# Mutating a minibinder against a DUF192 protein

The target is a DUF192 domain-containing protein. Its site combines an arginine-rich helix with neighbouring loops that carry aromatic, aliphatic and small polar side chains.

Target sequence: MARRRWRDGRGTLGVPGGTGARGTTVPLEIAASYRARTRGLLGRTSLDGAMLLSPANSVHTFGMRIPIDVAYLDRRLTVLSVRTMRPGRLGLPRPRARHVLEAEAGAMAGWGVRAGVRVELTANG

Starting binder, 68 residues: EKEKEKEKKKDEIWLEAMKAGASGNMEKVKEYAKDDPKLLAALEAMSPKQQELFLEFLKARLKLSEEQ

Co-folded model of the target and the binder:
């Protein structure tokens, strides 16, 4: 029951490959508290891997110093869409989204994060 | 028991900021953000239109958090 609830910390994002392709794993920061989810990547100039905001169905880039990639995920961790956002913008709520992944611009394409892909999220522990 | 109440109060402090923002009170949100200089600076840099959008963002986040 509480297993689906995330806590602030670190983990791993797993991205499956296509048929016959290798998957990818990258470091994950987890933002689950009210304050952490409000901050997101605010003030960052770089990020190794991705940040999970959960629960979340919207995103902002106010106070950010770099453009970022944003993936909206549904309850099953399937990517609904991926967008690149410039600083100082707001991504409106997506009705089906329950989680948001953030990364440096271009990173999600490199990892194979795109609409329809179901990702794996693991907390270090 | 007192540990749980302390953590709940910390959660409720920022949750109260989100509720104030959902009610249109950006000044209250900034008041709660005073111990977070980077967040406060970002809030202070917003235009009036950006503030309006950010408050709608907080409202959406509050609604989703109540579903968890």
């Amino acid at each position: 029951m509480a297993r689906r609830r995330w806590r602030d910390g670190r983990g791993t994002l797993g991205v499956p490959g296509g048929t016959g392709a290798r998957g990818t794993t990258v470091p994950l920061e987890i933002a689950a508290s009210y304050r952490a989810r409000t901050r997101g990547l605010l003030g960052r100039t770089s990020l190794d891997g991705a940040m999970l905001l959960s629960p979340a169905n919207s995103v902002h880039t106010f106070g950010m110093r770099i453009p970022i990639d944003v993936a909206y995920l549904d309850r099953r961790l399937t990517v609904l869409s991926v967008r690149t956002m410039r600083p100082g913008r707001l991504g409106l709520p997506r009705p089906r989204a329950r989680h948001v992944l953030e990364a440096e611009a271009g990173a999600m394409a490199g990892w194979g994060v795109r609409a329809g892909v179901r990702v794996e999220l693991t907390a270090n522990g | 028991e007192k540990e749980k109440e302390k953590e709940k109060k910390k959660d409720e402090i920022w949750l109260e900021a989100m509720k104030a923002g959902a009610s249109g009170n950006m000044e209250k949100v900034k008041e709660y953000a005073k111990d977070d200089p980077k967040l406060l600076a970002a809030l202070e840099a917003m235009s009036p239109k950006q503030q309006e959008l950010f408050l709608e963002f907080l409202k959406a986040r509050l609604k989703l958090s109540e579903e968890q």

The binder meets the site mainly through its first and fourth helices. All structures and binding changes here are computed, with no measurement to confirm them. Each mutant is made from, and compared with, the best design so far, called the reference. Residues belong to the binder unless marked as the target's.

## 1. Asp11Tyr/Arg61Phe

Asp11, in helix 1, rests against target Tyr34. Arg61, in helix 4, contacts target Arg37 and Ala56 and hydrogen-bonds to the target backbone at Arg37 and Ser58. Does Asp11Tyr/Arg61Phe improve or worsen predicted binding?

Result: It worsens it greatly. No reliable binding pose emerges, so there are no new contacts to interpret, and neither mutation can be blamed separately.

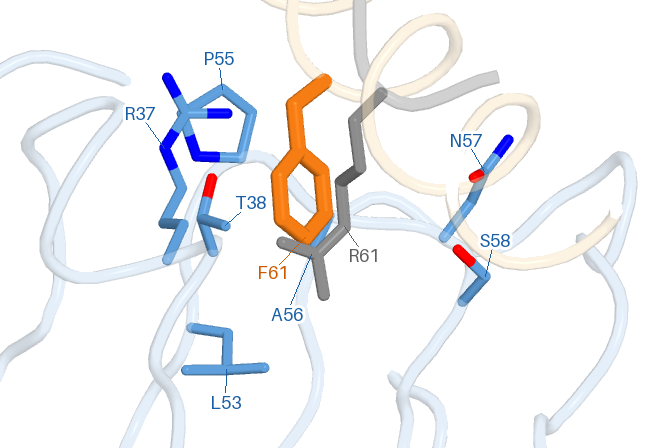
Arg61Phe, with the old side chain gray, the new one orange, and target residues including Arg37, Ala56 and Ser58 blue. Each close-up shows one of several predicted models, with close polar atoms joined by dashes; only those that persist from model to model count as bonds in the text.

## 2. Asp11Phe

This mutation alone replaces the carboxylate beside target Tyr34 with an aromatic ring. Is Asp11Phe predicted to be a stronger binder?

Result: No, a far weaker one. The binder cannot be placed with confidence, suggesting that position 11 needs aspartate's small size, its charge, or both.

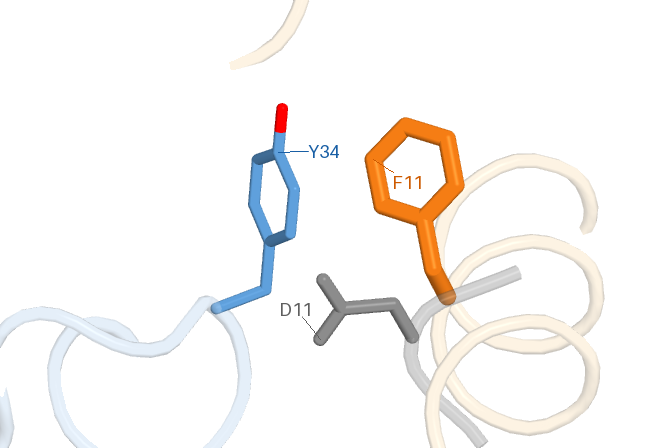
Asp11Phe with target Tyr34.

## 3. Gln68Asp

Gln68, the binder's last residue, only grazes target Pro55. Is Gln68Asp expected to hold the target more firmly than the reference does?

Result: No, about as firmly, and it is not kept. Asp68 brushes target Arg3 and Pro55, while Ala42 gains contact with target Leu42. The tail probably engages too lightly for this swap to matter.

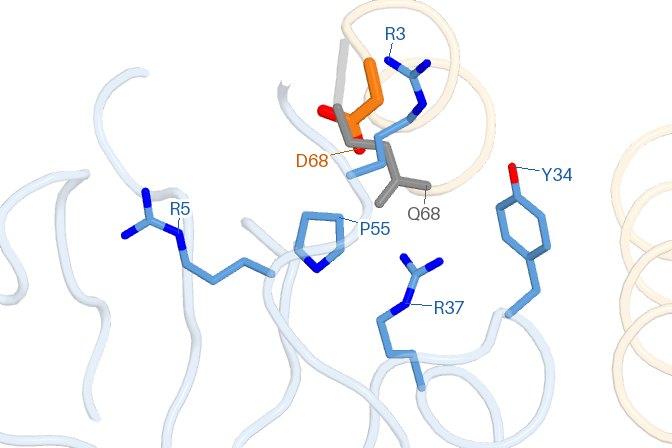
Gln68Asp with target Arg3, Arg37 and Pro55.

## 4. Asp36Tyr/Phe57Met

Asp36, in a loop, forms salt bridges with target Arg35 and Arg39. Phe57, in helix 4, lies against target Ser58, Val59, His60 and Leu90. Does Asp36Tyr/Phe57Met improve or worsen modelled binding?

Result: Neither; it looks neutral, and the reference stands. Tyr36 hydrogen-bonds to target Arg39, and Met57 still touches target His60 and Leu90. Each may preserve enough of the old role, or their effects may cancel.

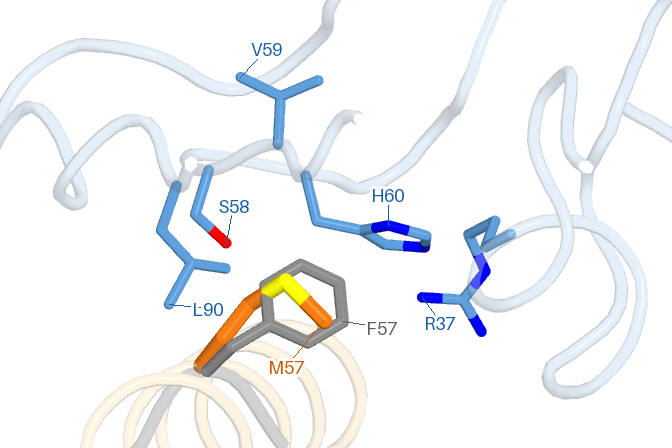
Phe57Met with target Ser58, Val59, His60 and Leu90.

## 5. Asp11Met

The aspartate against target Tyr34 becomes a flexible, nonpolar side chain. Is Asp11Met a stronger binder in the prediction?

Result: No, it is much weaker, with no dependable pose. Since methionine fares like phenylalanine, the problem probably goes beyond fitting a rigid ring.

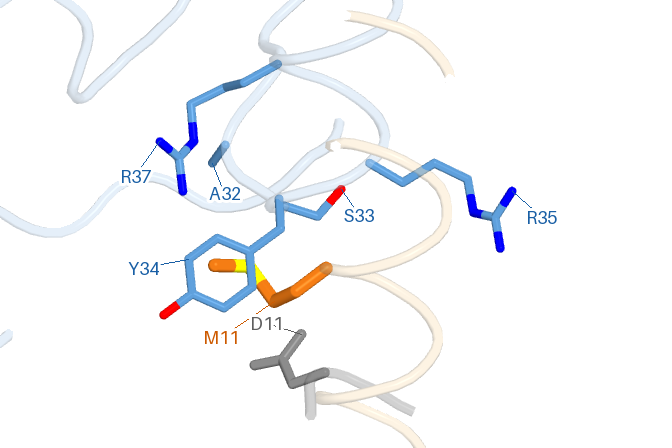
Asp11Met laid onto the reference pose, with target Ser33, Tyr34 and Arg35.

## 6. Arg61Met

Arg61 touches target Arg37 and Ala56 and hydrogen-bonds to the target backbone. Is Arg61Met predicted to grip more firmly than the reference?

Result: Yes, far more firmly, and it becomes the reference. Met61 nestles against target Arg37, Ala56 and Ser58. Ala42 and Leu58 gain contacts with target Leu42 and Thr38, respectively, while Ser65 leaves target Tyr34. Methionine plausibly fills the space without holding a positive charge beside a target arginine, a benefit that could outweigh the lost hydrogen bonds.

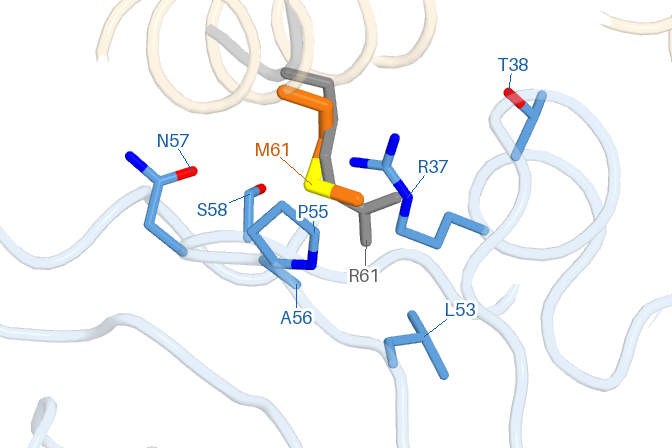
Arg61Met with target Arg37, Ala56 and Ser58.

## 7. Glu56Gln/Leu64Ala

In helix 4, Glu56 skims target Leu90, and Leu64 contacts target Pro55, Ala56, Asn57 and Arg98. Does Glu56Gln/Leu64Ala improve or worsen computed binding?

Result: It improves it, and both mutations carry forward. Gln56 settles against target Leu90, while Ala64 retains target Ala56 and Asn57. A neutral amide may suit the leucine better than a charge does, or alanine may relieve crowding; their contributions cannot be separated.

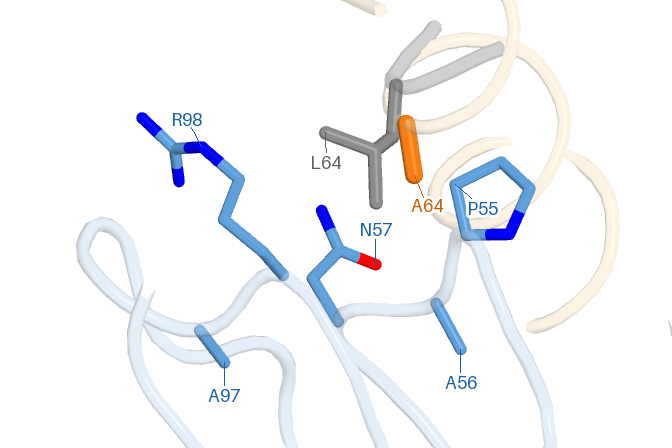
Leu64Ala with target Pro55, Ala56, Asn57 and Arg98.

## 8. Phe57Asp/Ala60Thr

Phe57 now contacts target Thr38, Ser58, Val59, His60 and Leu90. One turn along, Ala60 touches target Pro93. Is Phe57Asp/Ala60Thr expected to be a stronger binder?

Result: No, a far weaker one. Asp57 hydrogen-bonds to target Ser58 but packs only against target Leu90, and Thr60 stays on target Pro93. Trading the ring's broad surface for a charge is the likelier cause, although threonine may contribute.

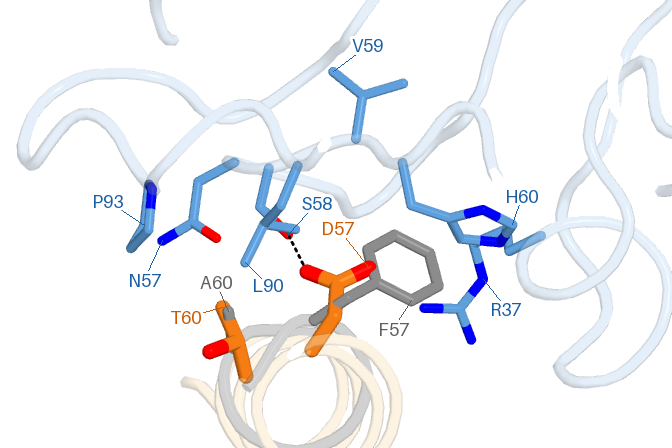
Phe57Asp/Ala60Thr with target Ser58, His60, Leu90 and Pro93.

## 9. Asp11Tyr/Lys38Val

In this reference, Asp11 touches target Ser33 and Tyr34 and hydrogen-bonds to the target backbone at Tyr34 and Arg35. Lys38, in helix 3, grazes target Leu42 and Gly43. Is Asp11Tyr/Lys38Val predicted to hold the target more firmly?

Result: No, far less firmly. Val38 contacts target Arg39 and Leu42, and Tyr11 touches target Tyr34 without the backbone bonds. Trp14's hydrogen bond to target Thr38 and Asp35's salt bridge to target Arg35 also vanish. Asp11 probably caps exposed backbone NH groups at the start of the target helix, a job that suits a carboxylate.

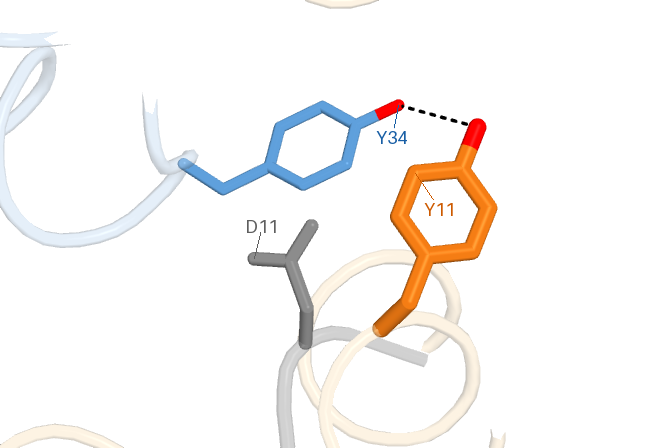
Asp11Tyr with target Tyr34, the old binder laid onto the new pose.

## 10. Phe57Ser/Met61Gln

Phe57 covers the patch around target His60 and Leu90, and Met61 meets target Arg37, Ala56 and Ser58. Does Phe57Ser/Met61Gln improve or worsen predicted binding?

Result: It worsens it sharply. Ser57 scarcely reaches the target, while Gln61 hydrogen-bonds to target Thr38 and the backbone of target Arg37. These bonds apparently cannot repay the lost nonpolar packing, though each mutation's share is unknown.

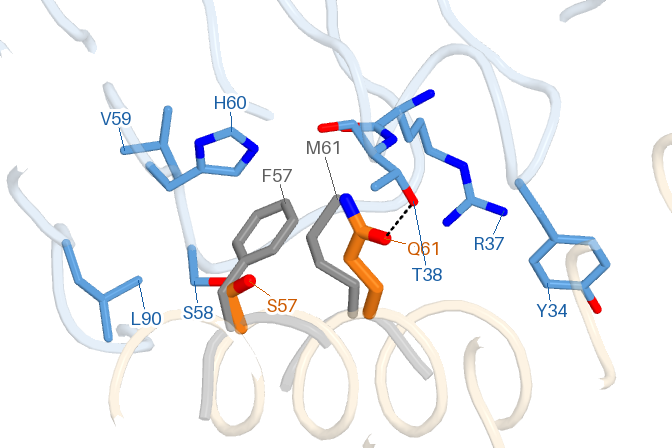
Phe57Ser/Met61Gln with target Arg37, Thr38, Ser58, His60 and Leu90.

## 11. Asp36Gln

Asp36 pairs its negative charge with target Arg35 and Arg39. Is Asp36Gln modelled as a stronger binder?

Result: Yes, stronger, and it becomes the reference. The salt bridges give way to packing of Gln36 against target Arg35. Lys10 and Asp11 now also lie against that arginine, despite the lysine's like charge. Exposed salt bridges often contribute little, so closer packing may compensate, but the contacts do not fully explain the gain.

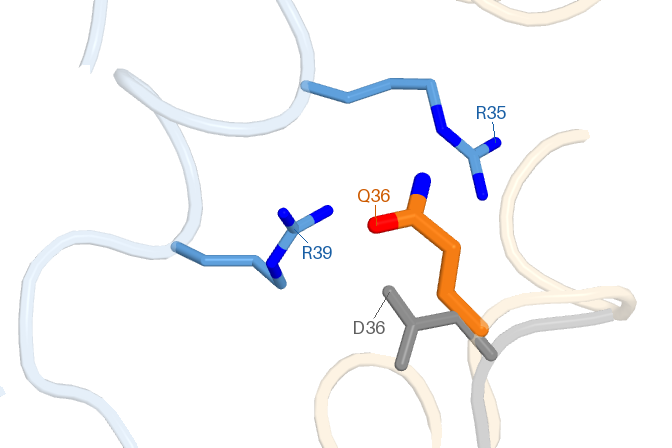
Asp36Gln with target Arg35 and Arg39.

## 12. Leu39Tyr

Leu39, in helix 3, makes only glancing contact with target Thr38 and Leu42. Is Leu39Tyr expected to bind more firmly than the reference?

Result: No, much less firmly. Tyr39 hydrogen-bonds to the backbone of target Thr38 and contacts target Arg39 and Leu42. Trp14 and Phe54 lose their packing against target Thr38, although Met18 and Leu58 gain some. The larger ring may disturb an aromatic fit worth more than the added contacts.

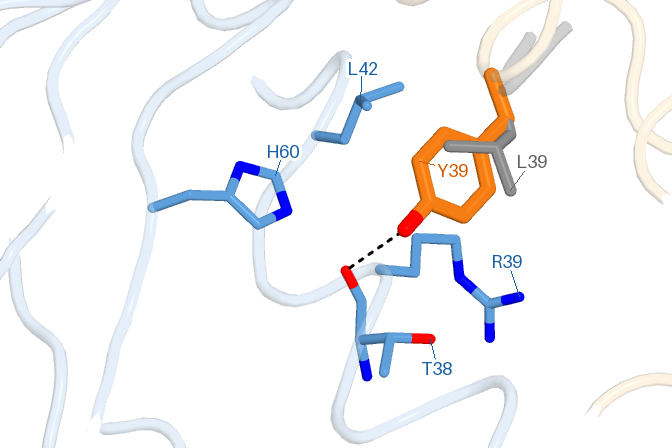
Leu39Tyr with target Thr38, Arg39, Leu42 and His60.

## 13. Asp11His

Asp11 sits against target Ser33, Tyr34 and Arg35, bonding to the backbone of the latter two. Does Asp11His improve or worsen computed binding?

Result: It worsens it greatly, leaving no trustworthy pose. Histidine can form hydrogen bonds, but its bulkier, mostly neutral ring is probably a poor substitute for a carboxylate.

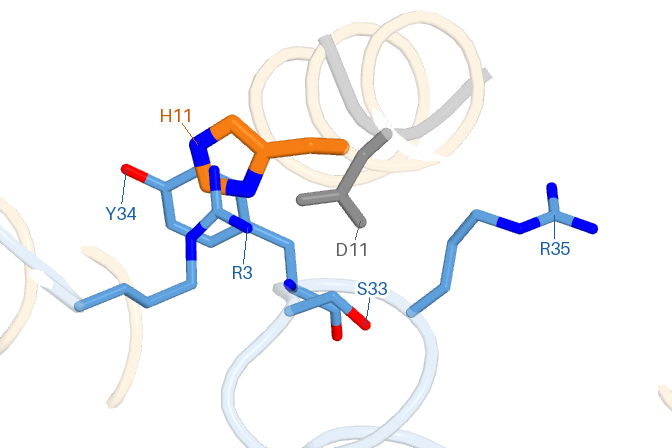
Asp11His laid onto the reference pose, with target Ser33, Tyr34 and Arg35.

## 14. Ser65Leu

Ser65, late in helix 4, now touches target Tyr34 and hydrogen-bonds to target Arg37. Is Ser65Leu predicted to be a stronger binder?

Result: No, a weaker one. Leu65 keeps the contact with target Tyr34, while Met61 loses target Ala56. The likely cost is the hydrogen bond, which leucine's side chain cannot make.

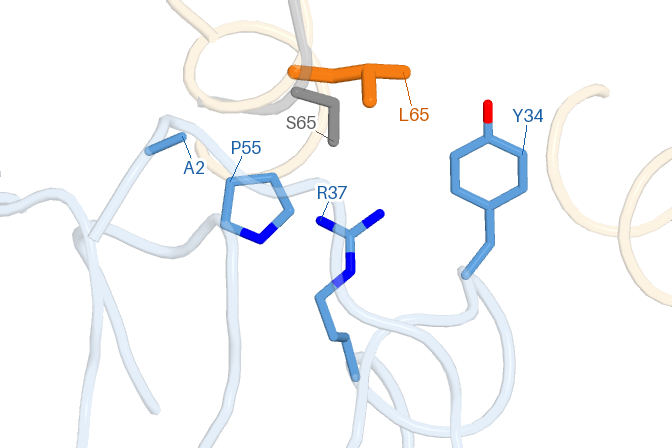
Ser65Leu with target Tyr34, Arg37 and Pro55.

## 15. Asp11Lys/Asp35Asn

Asp11 bonds to the target backbone at Tyr34 and Arg35, and the binder's loop residue Asp35 forms a salt bridge with target Arg35. Is Asp11Lys/Asp35Asn expected to hold the target more firmly?

Result: No, far less firmly, and no convincing pose is found. Lysine would bring positive charge to a helix end that probably prefers negative charge. The effect of Asp35Asn alone is unknown.

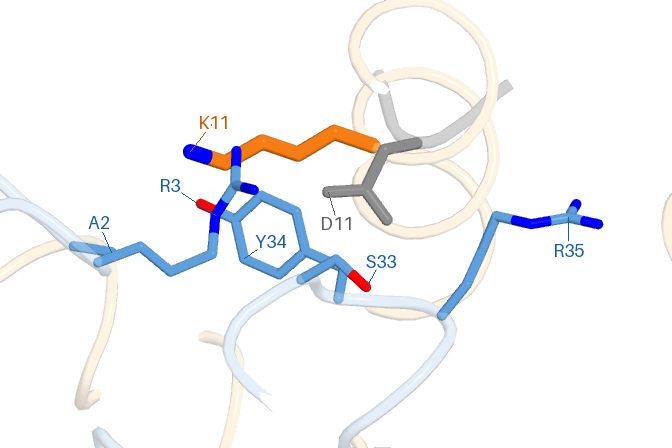
Asp11Lys laid onto the reference pose, with target Ser33, Tyr34 and Arg35.

## 16. Ser65Asp

A carboxylate replaces the hydroxyl that sits by target Tyr34 and bonds to target Arg37. Does Ser65Asp improve or worsen modelled binding?

Result: Neither; it looks neutral, so serine stays. Asp65 touches and hydrogen-bonds to target Tyr34 and forms a salt bridge with target Arg37. Taken with Ser65Leu, this suggests that a polar link to the arginine helps, while charge adds little.

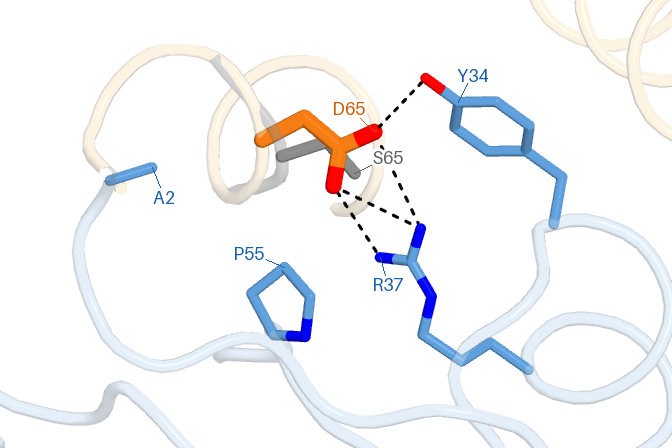
Ser65Asp with target Tyr34, Arg37 and Pro55.

## 17. Asp11Tyr/Phe54Ser

Asp11 engages target Ser33, Tyr34 and Arg35, while Phe54, in helix 4, lies against target Thr38, His60 and Phe62. Is Asp11Tyr/Phe54Ser a stronger binder in the prediction?

Result: No, it is far weaker and docks differently. Tyr11 moves to target Leu90, bonding to its backbone, and Ser54 hydrogen-bonds to target Asn57 and touches target Pro93. Together the mutations probably remove anchors that set the original orientation.

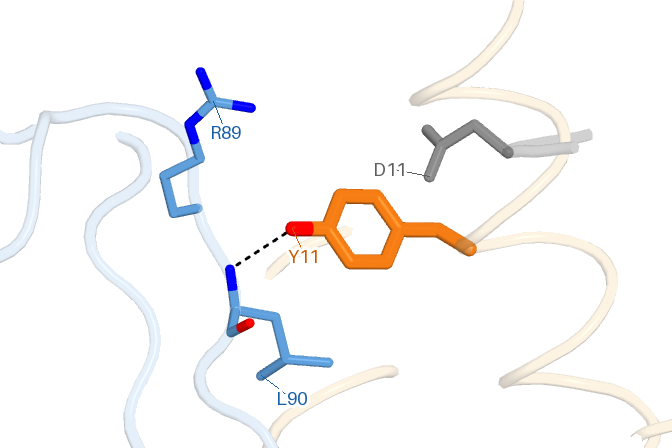
Asp11Tyr with target Arg89 and Leu90, the old binder laid onto the new pose.

## 18. Leu53Glu

Leu53, in helix 4, rests on target Phe62 and Leu90. Is Leu53Glu predicted to grip more firmly than the reference?

Result: No, about as firmly, and leucine is retained. Glu53 keeps both contacts, although Phe57 loses target Leu90. Glutamate's methylene groups may supply the packing while its charge stays in water.

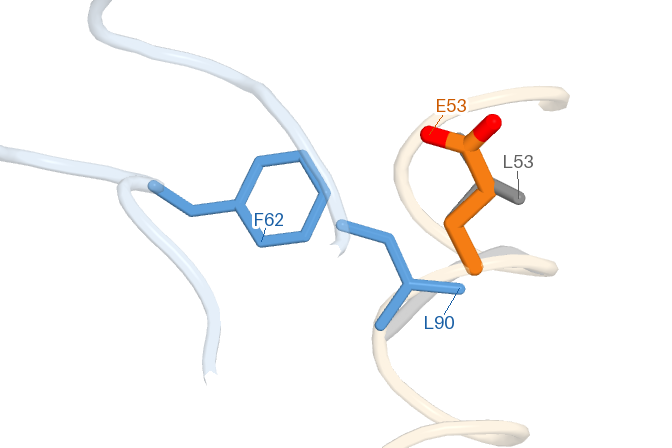
Leu53Glu with target Phe62 and Leu90.

## 19. Asp11Gln

A longer, neutral amide replaces the carboxylate bonded to the target backbone at Tyr34 and Arg35. Does Asp11Gln improve or worsen predicted binding?

Result: It worsens it greatly. The binder shifts, and Gln11 finds no consistent partner on the target. Polarity alone seems insufficient without aspartate's length or charge.

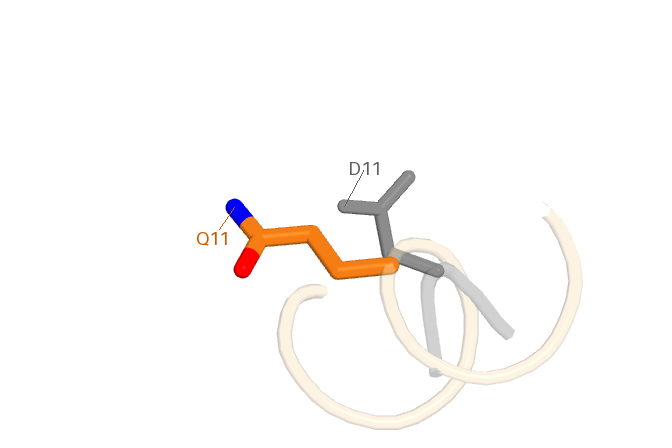
Asp11Gln, with the old binder laid onto the new pose and no target residues drawn.

## What this target wants from a binder

The best design is mutant 11, which carries Asp36Gln/Glu56Gln/Arg61Met/Leu64Ala and is predicted to bind far better than the starting binder.

Final sequence: EKEKEKEKKKDEIWLEAMKAGASGNMEKVKEYAKDQPKLLAALEAMSPKQQELFLQFLKAMLKASEEQ

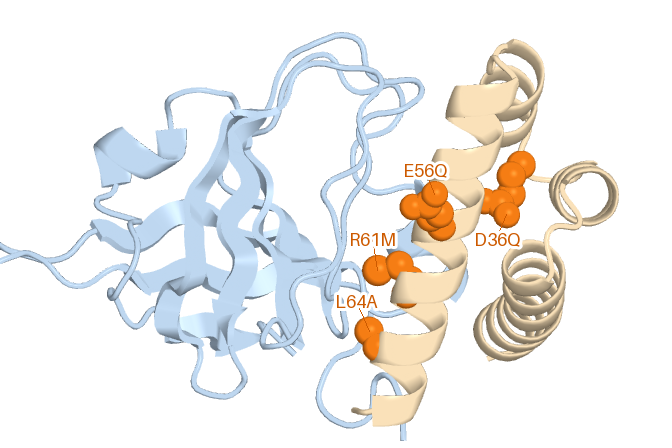
The final complex, with the target pale blue, the binder pale orange and side chains that differ from the start as orange spheres.

The predictions favor aspartate at position 11, bonded to the backbone at the start of the target helix. Every mutant that replaces it fares far worse, whether the substitute is aromatic, aliphatic, polar or positive. Nearby, Trp14, Leu15 and Met18 surround target Tyr34, though no mutation tests them.

Along helix 4, the predictions favor substantial nonpolar side chains. The clearest case is methionine in place of arginine at 61, beside target Arg37. Phe54 and Phe57 cover the region around target His60, and methionine appears tolerable at 57, but evidence for both positions comes only from double mutants.

Around this core, the predictions favor glutamine at 36, Gln56 together with Ala64, and a small polar residue at 65. Positions 53 and 68 accept an acidic residue without gain. They disfavor small polar residues at 54 or 57 in the combinations tried, tyrosine at 39 and leucine at 65. Added hydrogen bonds and salt bridges are no guarantee of better predicted binding, which seems to depend more on keeping the Asp11 anchor and the nonpolar core in place.